# Mutating a nanobody against a winged helix-turn-helix regulator

The target is a winged helix-turn-helix transcriptional regulator from Alphaproteobacteria.

Target sequence: MTALYDEALAPIGVTVAQFSLLRHVQRMAPVSLSDLATSMGLDRSTVGRNTKLLERTKLLATIPGEDLRESTVVLTKRGARALAEGAPLWEQAQARIGAVLGEDGKRSLKRLMTAV

Starting nanobody, numbered sequentially along its chain: QVQLVESGGGLVQAGGSLRLSCAVSGRTSSILYGGWFRQAPGKEREFVATINLILGSTLYADSVKGRFTISRDTAKNMVFLQMNSLKIEDTALYYCAVGPDFVVDDDGNVVGFDYWGQGTQVTVSS

Folding the sequences together gives this model.
Amino acid sequence: MTALYDEALAPIGVTVAQFSLLRHVQRMAPVSLSDLATSMGLDRSTVGRNTKLLERTKLLATIPGEDLRESTVVLTKRGARALAEGAPLWEQAQARIGAVLGEDGKRSLKRLMTAV
Amino acid sequence: QVQLVESGGGLVQAGGSLRLSCAVSGRTSSILYGGWFRQAPGKEREFVATINLILGSTLYADSVKGRFTISRDTAKNMVFLQMNSLKIEDTALYYCAVGPDFVVDDDGNVVGFDYWGQGTQVTVSS
Repeated sequence: MTALYDEALAPIGVTVAQFSLLRHVQRMAPVSLSDLATSMGLDRSTVGRNTKLLERTKLLATIPGEDLRESTVVLTKRGARALAEGAPLWEQAQARIGAVLGEDGKRSLKRLMTAV
Repeated sequence: QVQLVESGGGLVQAGGSLRLSCAVSGRTSSILYGGWFRQAPGKEREFVATINLILGSTLYADSVKGRFTISRDTAKNMVFLQMNSLKIEDTALYYCAVGPDFVVDDDGNVVGFDYWGQGTQVTVSS
């Protein structure tokens, strides 16, 4: 399942996990790494590594938070563009998988991918 | 499609307080962020504060941190700016803005707010 989504998102240069992280930041910014990890159901080190990768490609930025112990994550213009360009690619992949799985399969898959 | 009406501006003495209000109406389903910006005569518009309208998390410009508080009332579709300990340099036209994203550009400027009010004047006198 993830391989199909990763192939669909290849034109914008992100994996499905990275795309999901961008979507969470879009909805939650300004947001700490701890709050992102909690919301995504992932450990903080995993979210931290993916955030650094997305910072290097300039899809996210971090700024000093009000608490000096933790950075605040925000979306960049490139990150917003990646989300906008990735949305139709995601939907095409979801439609392709839905044609194979049927309506019950689509609902099950949607629940799993929402958790990512 | 989205209309913003600011109110609460006026003349106030240095050290005083004002509360700005912003009523948001129209098609608000894609609006996730509220914010306040200001523009003094002869200067560029600058970011003051933002709030995530769903989650309530906030960010402030350094120049106002500790003195200003952004808040919202989701039931009434309102965004507020409480301004305390006002200084003469806070004199500006204050704009409410809303949008789907809170985004920074390569220069660190806050961008991405799609809808803007006409502004309410705040004048701080000595």

All structures and effects on binding described here are computed predictions, not laboratory measurements.

## Step 1: D101S and V104Q

Making D101S and V104Q in the starting nanobody's CDR3 loop is predicted to be damaging. Serine keeps the hydrogen bond to target Q26 but loses aspartate's packing there. Glutamine gives up valine's contacts with target V74, T76 and K77, retaining only the backbone hydrogen bond to L75. A polar side chain may suit this strand poorly. The starting nanobody remains the working design.

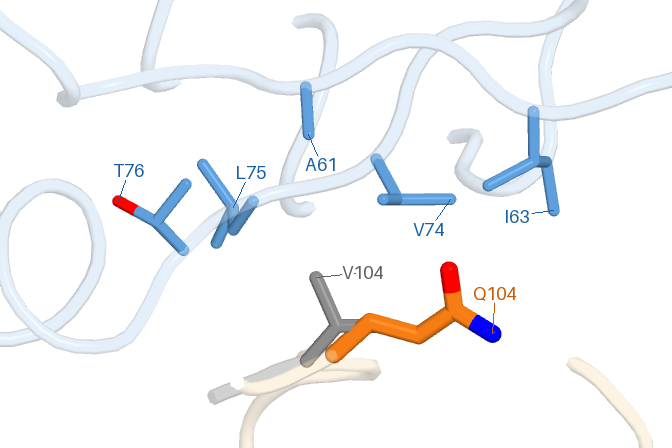
V104Q beside target V74, L75 and T76, with the old side chain gray, the new one orange and target residues blue. Throughout, dashed lines are the polar contacts of just the one model drawn; a bond that most other predictions lack is treated as absent in the text.

## Step 2: S57G and L59W

The CDR2 mutations S57G and L59W are predicted to be tolerated, but bring no clear gain and are not kept. Glycine loses serine's packing and hydrogen bond at target P30, while tryptophan touches only target I63, where leucine also reaches P30. New contacts, including binder F102 against target A29, may compensate.

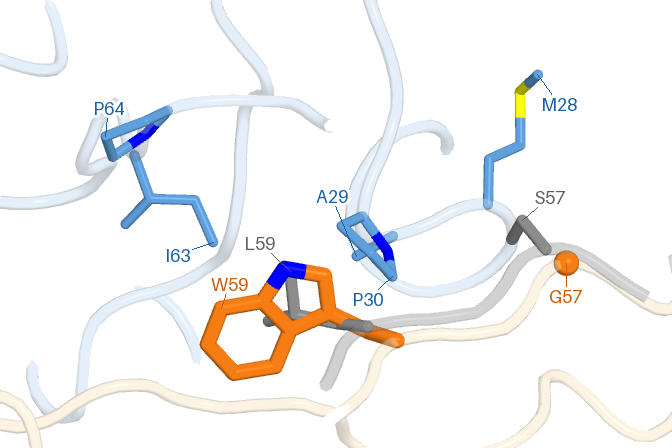
S57G and L59W near target P30 and I63.

## Step 3: Y33T and N52E

With Y33T in CDR1 and N52E in CDR2, the modelled interface deteriorates sharply. In the working design, tyrosine hydrogen-bonds to the target backbone at Q26 and A29, and asparagine does so at R27 and A29. The rejected variant cannot be placed reliably. Threonine may be too short to reach, and charged glutamate cannot donate a hydrogen bond to a backbone carbonyl.

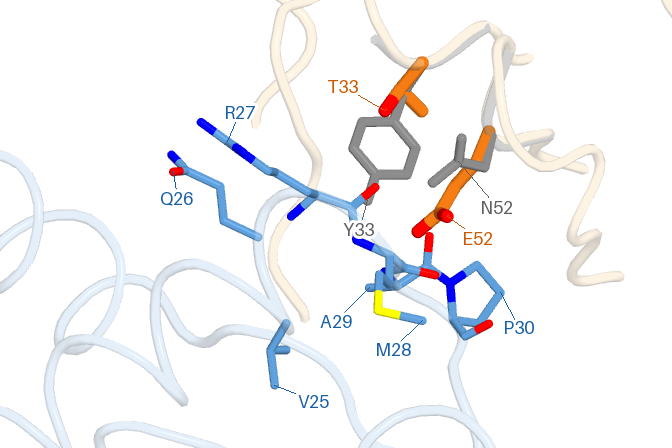
Y33T and N52E laid onto the earlier pose, near target Q26, R27 and A29.

## Step 4: L32P and Y33H

Pairing L32P with Y33H in CDR1 is predicted to be advantageous, and both enter the working design. Histidine preserves tyrosine's bonds to the backbone of target Q26 and A29, while proline, like leucine, only grazes the target. Binder N52 gains a bond to the backbone of target M28, and binder T50 meets target P30, although binder V104 loses target T76 and K77. The smaller ring may let CDR2 settle closer, but neither mutation is tested alone.

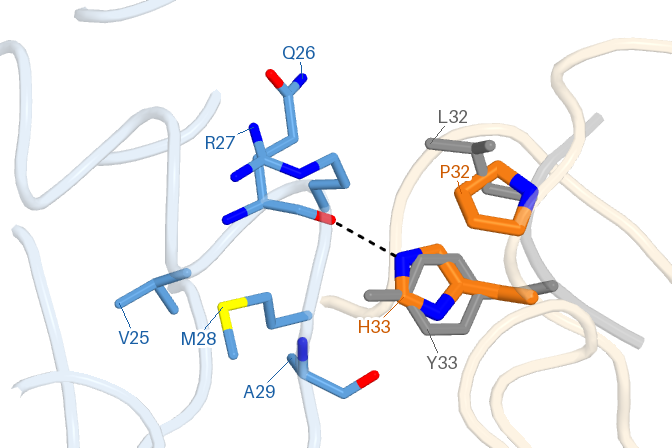
L32P and Y33H beside target Q26, R27 and A29.

## Step 5: H33Y and L55N

H33Y and L55N together are predicted to be strongly damaging and are discarded. Tyrosine makes the same contacts as histidine, but binder T50 leaves target P30. In CDR2, asparagine exchanges leucine's packing against target M28 for a bond to that residue's backbone. These modest shifts do not explain so large a decline.

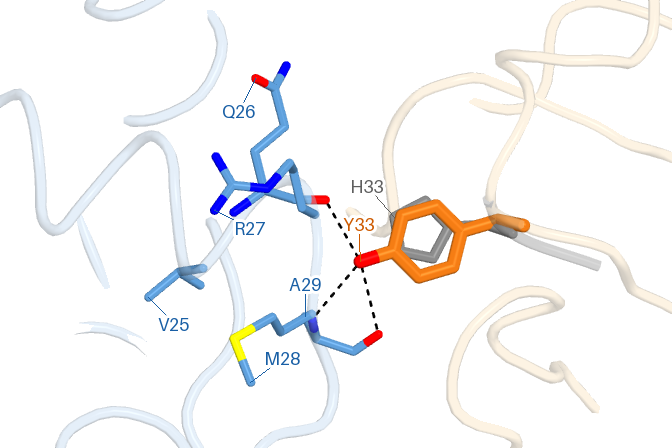
H33Y next to target Q26 and A29.

## Step 6: L55K and F102W

After L55K and F102W, the modelled interface improves, and both are carried forward. In CDR3, phenylalanine touches only target V74, whereas tryptophan spans V74, A29 and P30, plausibly because its larger ring can bridge strand and loop. Lysine largely relinquishes leucine's contact with target M28, but binder N52 now rests against that residue, and binder P32 against target R27. The two mutations' contributions cannot be separated.

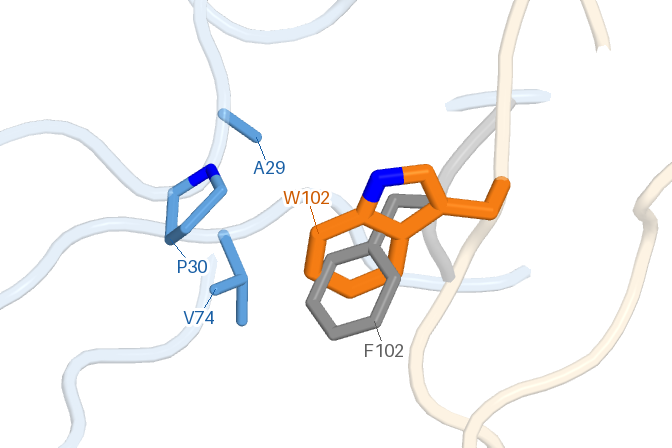
F102W among target A29, P30 and V74.

## Step 7: I54V and L59M

Introducing I54V and L59M into CDR2 is predicted to be very damaging, so the working design stands. Valine loses a glancing contact with target R27, and methionine retains leucine's partners, target P30 and I63. Nearby, binder S57 lets go of target P30 and binder N52 stops packing against target M28. Even conservative substitutions, it seems, can unsettle their neighbours.

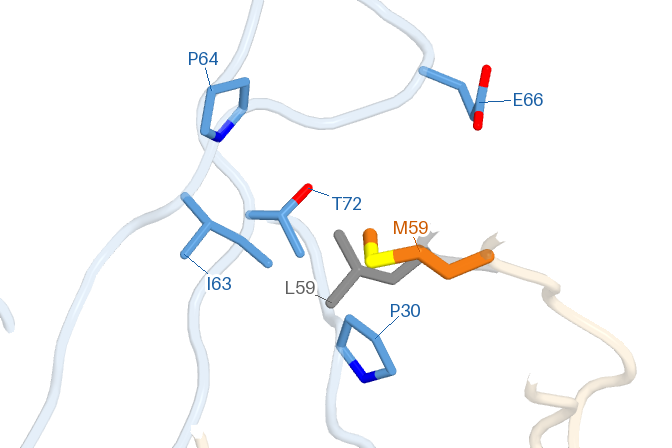
L59M alongside target P30 and I63.

## Step 8: N52V and D101G

Under N52V and D101G, the modelled interface deteriorates severely, and neither is kept. No dependable binding arrangement emerges. Valine's side chain cannot reproduce asparagine's hydrogen bonds to the backbone of target R27, M28 and A29, and glycine has no side chain to offer target Q26. Either loss could be responsible.

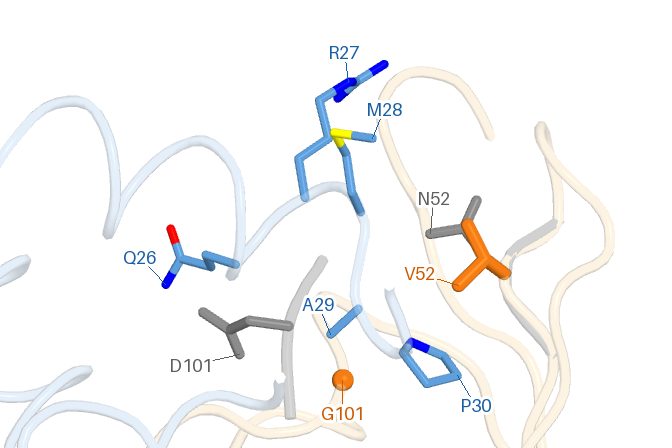
N52V and D101G superimposed on the earlier pose, with target Q26 through P30.

## Step 9: N52D and V111F

N52D combined with V111F is predicted to be highly damaging and is set aside. The nanobody's placement is again uncertain. Binder V111 in CDR3 only brushes target K77 beforehand, so suspicion falls on binder position 52. Aspartate has asparagine's shape but lacks its hydrogen-bond-donating amide, although the bulky phenylalanine could also interfere.

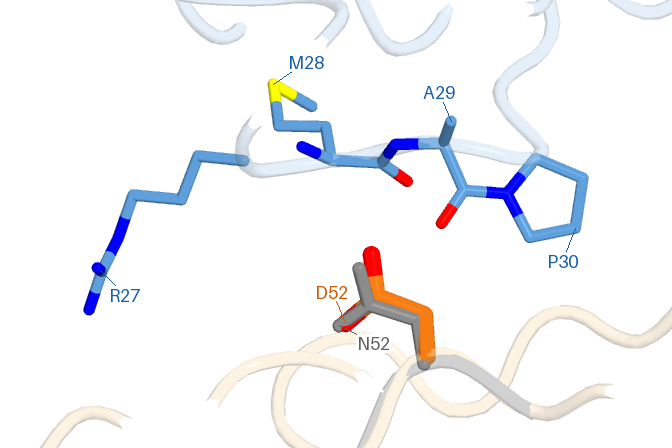
N52D overlaid on the earlier pose, beside target R27, M28 and A29.

## Step 10: N52D and P100I

When N52D accompanies P100I, the modelled interface deteriorates greatly, and the pair is dropped. Aspartate holds none of asparagine's contacts, and isoleucine in CDR3 loses proline's light touch on target Q26. Binder H33 also loses its bonds to target Q26 and A29. This suggests that binder H33 and N52 work as a unit, though removing a proline may also alter CDR3.

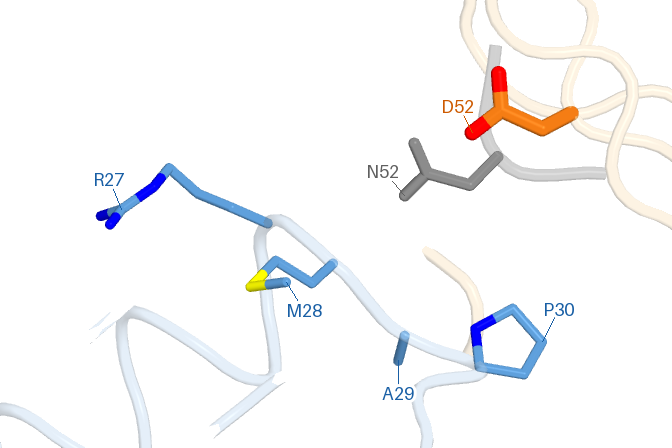
N52D near target R27, M28 and A29.

## Step 11: H33Y and D101V

The mutations H33Y and D101V are predicted to be severely damaging and are not adopted. The variant finds no convincing position on the target. Valine cannot replace aspartate's hydrogen bond to target Q26. Tyrosine bonds to the target backbone in the starting nanobody, but may fit less well than histidine among the working design's altered neighbours.

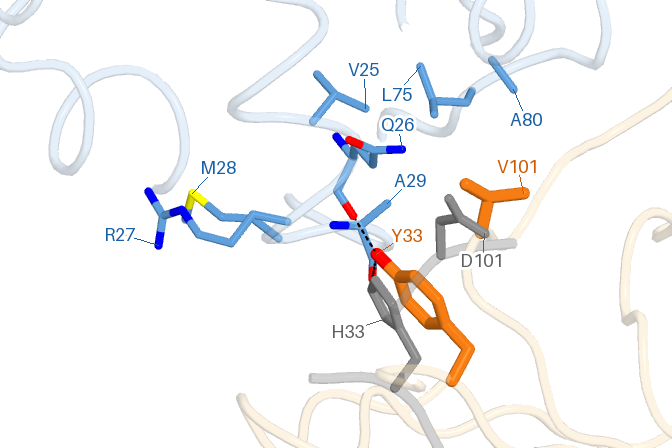
H33Y and D101V mapped onto the earlier pose, near target Q26, A29 and L75.

## Step 12: S57L and V104T

With S57L and V104T, the modelled interface deteriorates markedly, leaving the working design unchanged. Leucine still lies against target P30 but lacks serine's hydroxyl for bonding to its backbone, and binder L59 loses target I63. Threonine retains valine's contacts with target V74 and L75, though its hydroxyl may be unwelcome on this nonpolar patch.

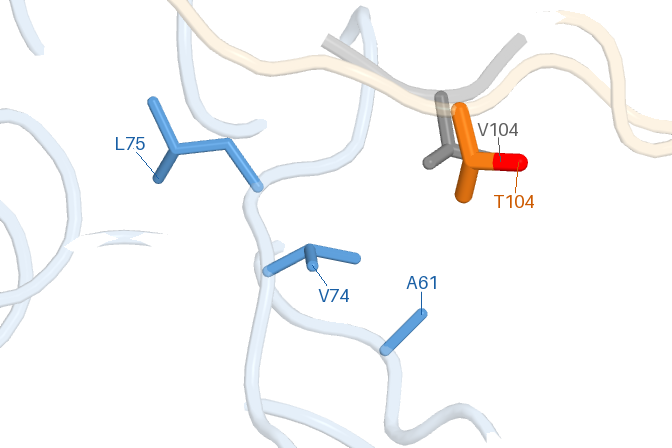
V104T beside target A61, V74 and L75.

## Step 13: S30A and W102I

S30A with W102I is predicted to be strongly damaging, and both are rejected. Alanine in CDR1 loses only a marginal contact with target R27. Isoleucine reaches target P30 but not A29 or V74, and binder P32, H33 and N52 all lose packing. The pattern supports the idea that a broad aromatic ring helps seat the nanobody.

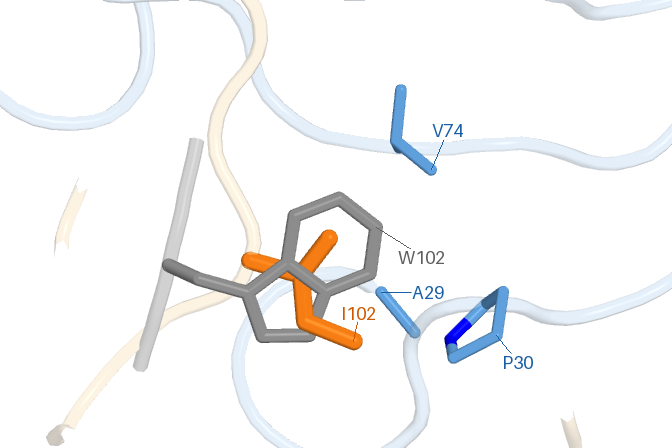
W102I facing target A29, P30 and V74.

## Step 14: S30P and N52V

Following S30P and N52V, the modelled interface deteriorates steeply, so neither is retained. There is no trustworthy pose to inspect. The replaced serine scarcely meets target R27, so losing asparagine's bonds to the target backbone is the likelier cause, although proline could also distort CDR1.

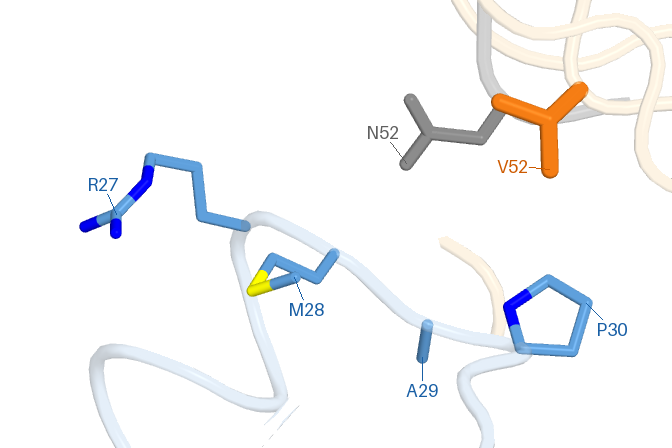
N52V placed on the earlier pose, by target R27, M28 and A29.

## Step 15: D101Q and V104W

In CDR3, D101Q and V104W are predicted to be advantageous, and both join the working design. Glutamine maintains aspartate's hydrogen bond and packing with target Q26, so a negative charge appears unnecessary. Tryptophan preserves valine's packing with target V74 and its backbone bond to L75, and also reaches target I63. Wider hydrophobic coverage is a plausible benefit, though either mutation may contribute.

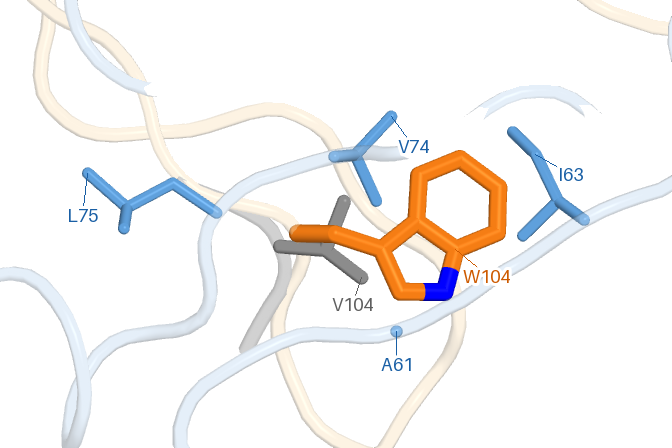
V104W alongside target I63, V74 and L75.

## Step 16: P32F and L59K

Combining P32F and L59K is predicted to be very damaging, and the working design stays. Phenylalanine rests against target R27 as proline does. Lysine bonds to the backbone of target P64 but abandons leucine's packing with P30 and I63, and binder S57 also detaches from target P30. The new polar contact apparently cannot make up for these losses.

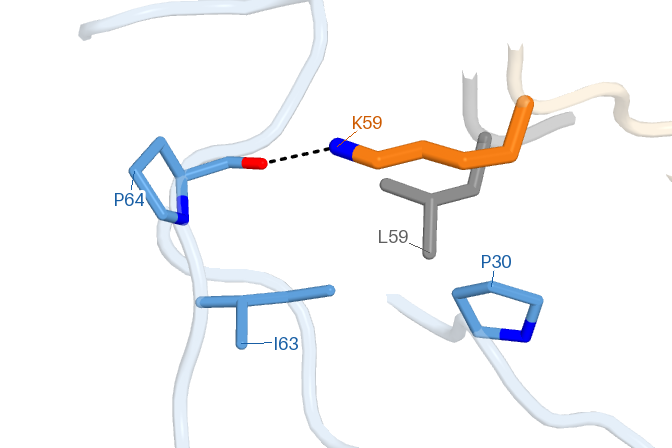
L59K near target P30, I63 and P64.

## Step 17: P32R and S57I

With P32R and S57I, the modelled interface deteriorates, and the pair is declined. Arginine only skims target R27, possibly because the like charges repel. Isoleucine touches target P30 without serine's hydrogen bond, and binder L59 loses contact with that proline, perhaps through crowding.

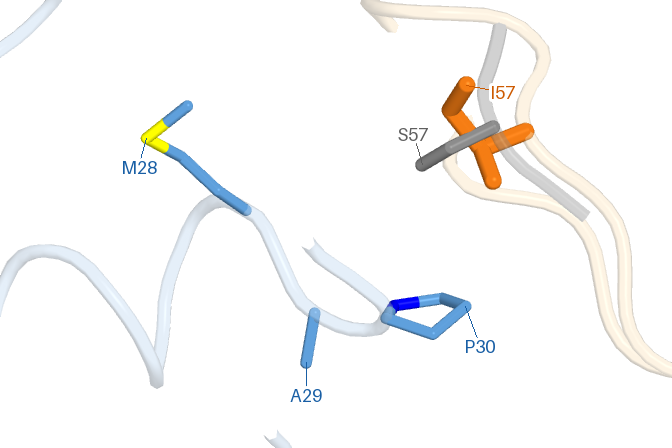
S57I next to target M28, A29 and P30.

## The resulting design and what the target favors

The best design comes from step 15 and carries L32P, Y33H, L55K, D101Q, F102W and V104W. It is predicted to be far better than the starting nanobody, and its interface is modelled with confidence.

Final sequence: QVQLVESGGGLVQAGGSLRLSCAVSGRTSSIPHGGWFRQAPGKEREFVATINLIKGSTLYADSVKGRFTISRDTAKNMVFLQMNSLKIEDTALYYCAVGPQWVWDDDGNVVGFDYWGQGTQVTVSS

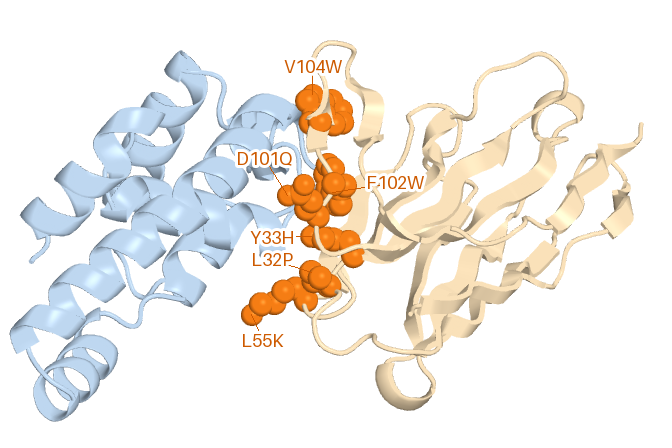
The whole final complex, with the target pale blue, the binder pale orange and side chains that differ from the start as orange spheres.

The predictions favor compact hydrogen-bond donors facing the target backbone from Q26 to A29: histidine at binder position 33 and asparagine at 52. They also favor a polar side chain at binder position 101 that both bonds to and packs against target Q26, as glutamine does.

Around these bonds, the preferred contacts are largely hydrophobic. Binder W102 bridges target A29, P30 and V74, binder W104 covers target I63 and V74, and binder L59 spans target P30 and I63. Binder V103, never mutated here, lies along target L75 to K77. Binder position 57 seems best kept small, with serine bonding to target P30 and glycine tolerated in one pairing.

The predictions disfavor every tested variant that replaces binder N52. They also count against bulky aliphatic residues at binder position 57, methionine or lysine at 59, serine, glycine or valine at 101, isoleucine at 102, and glutamine or threonine at 104. Because all mutations come in pairs, each single-position preference remains an inference.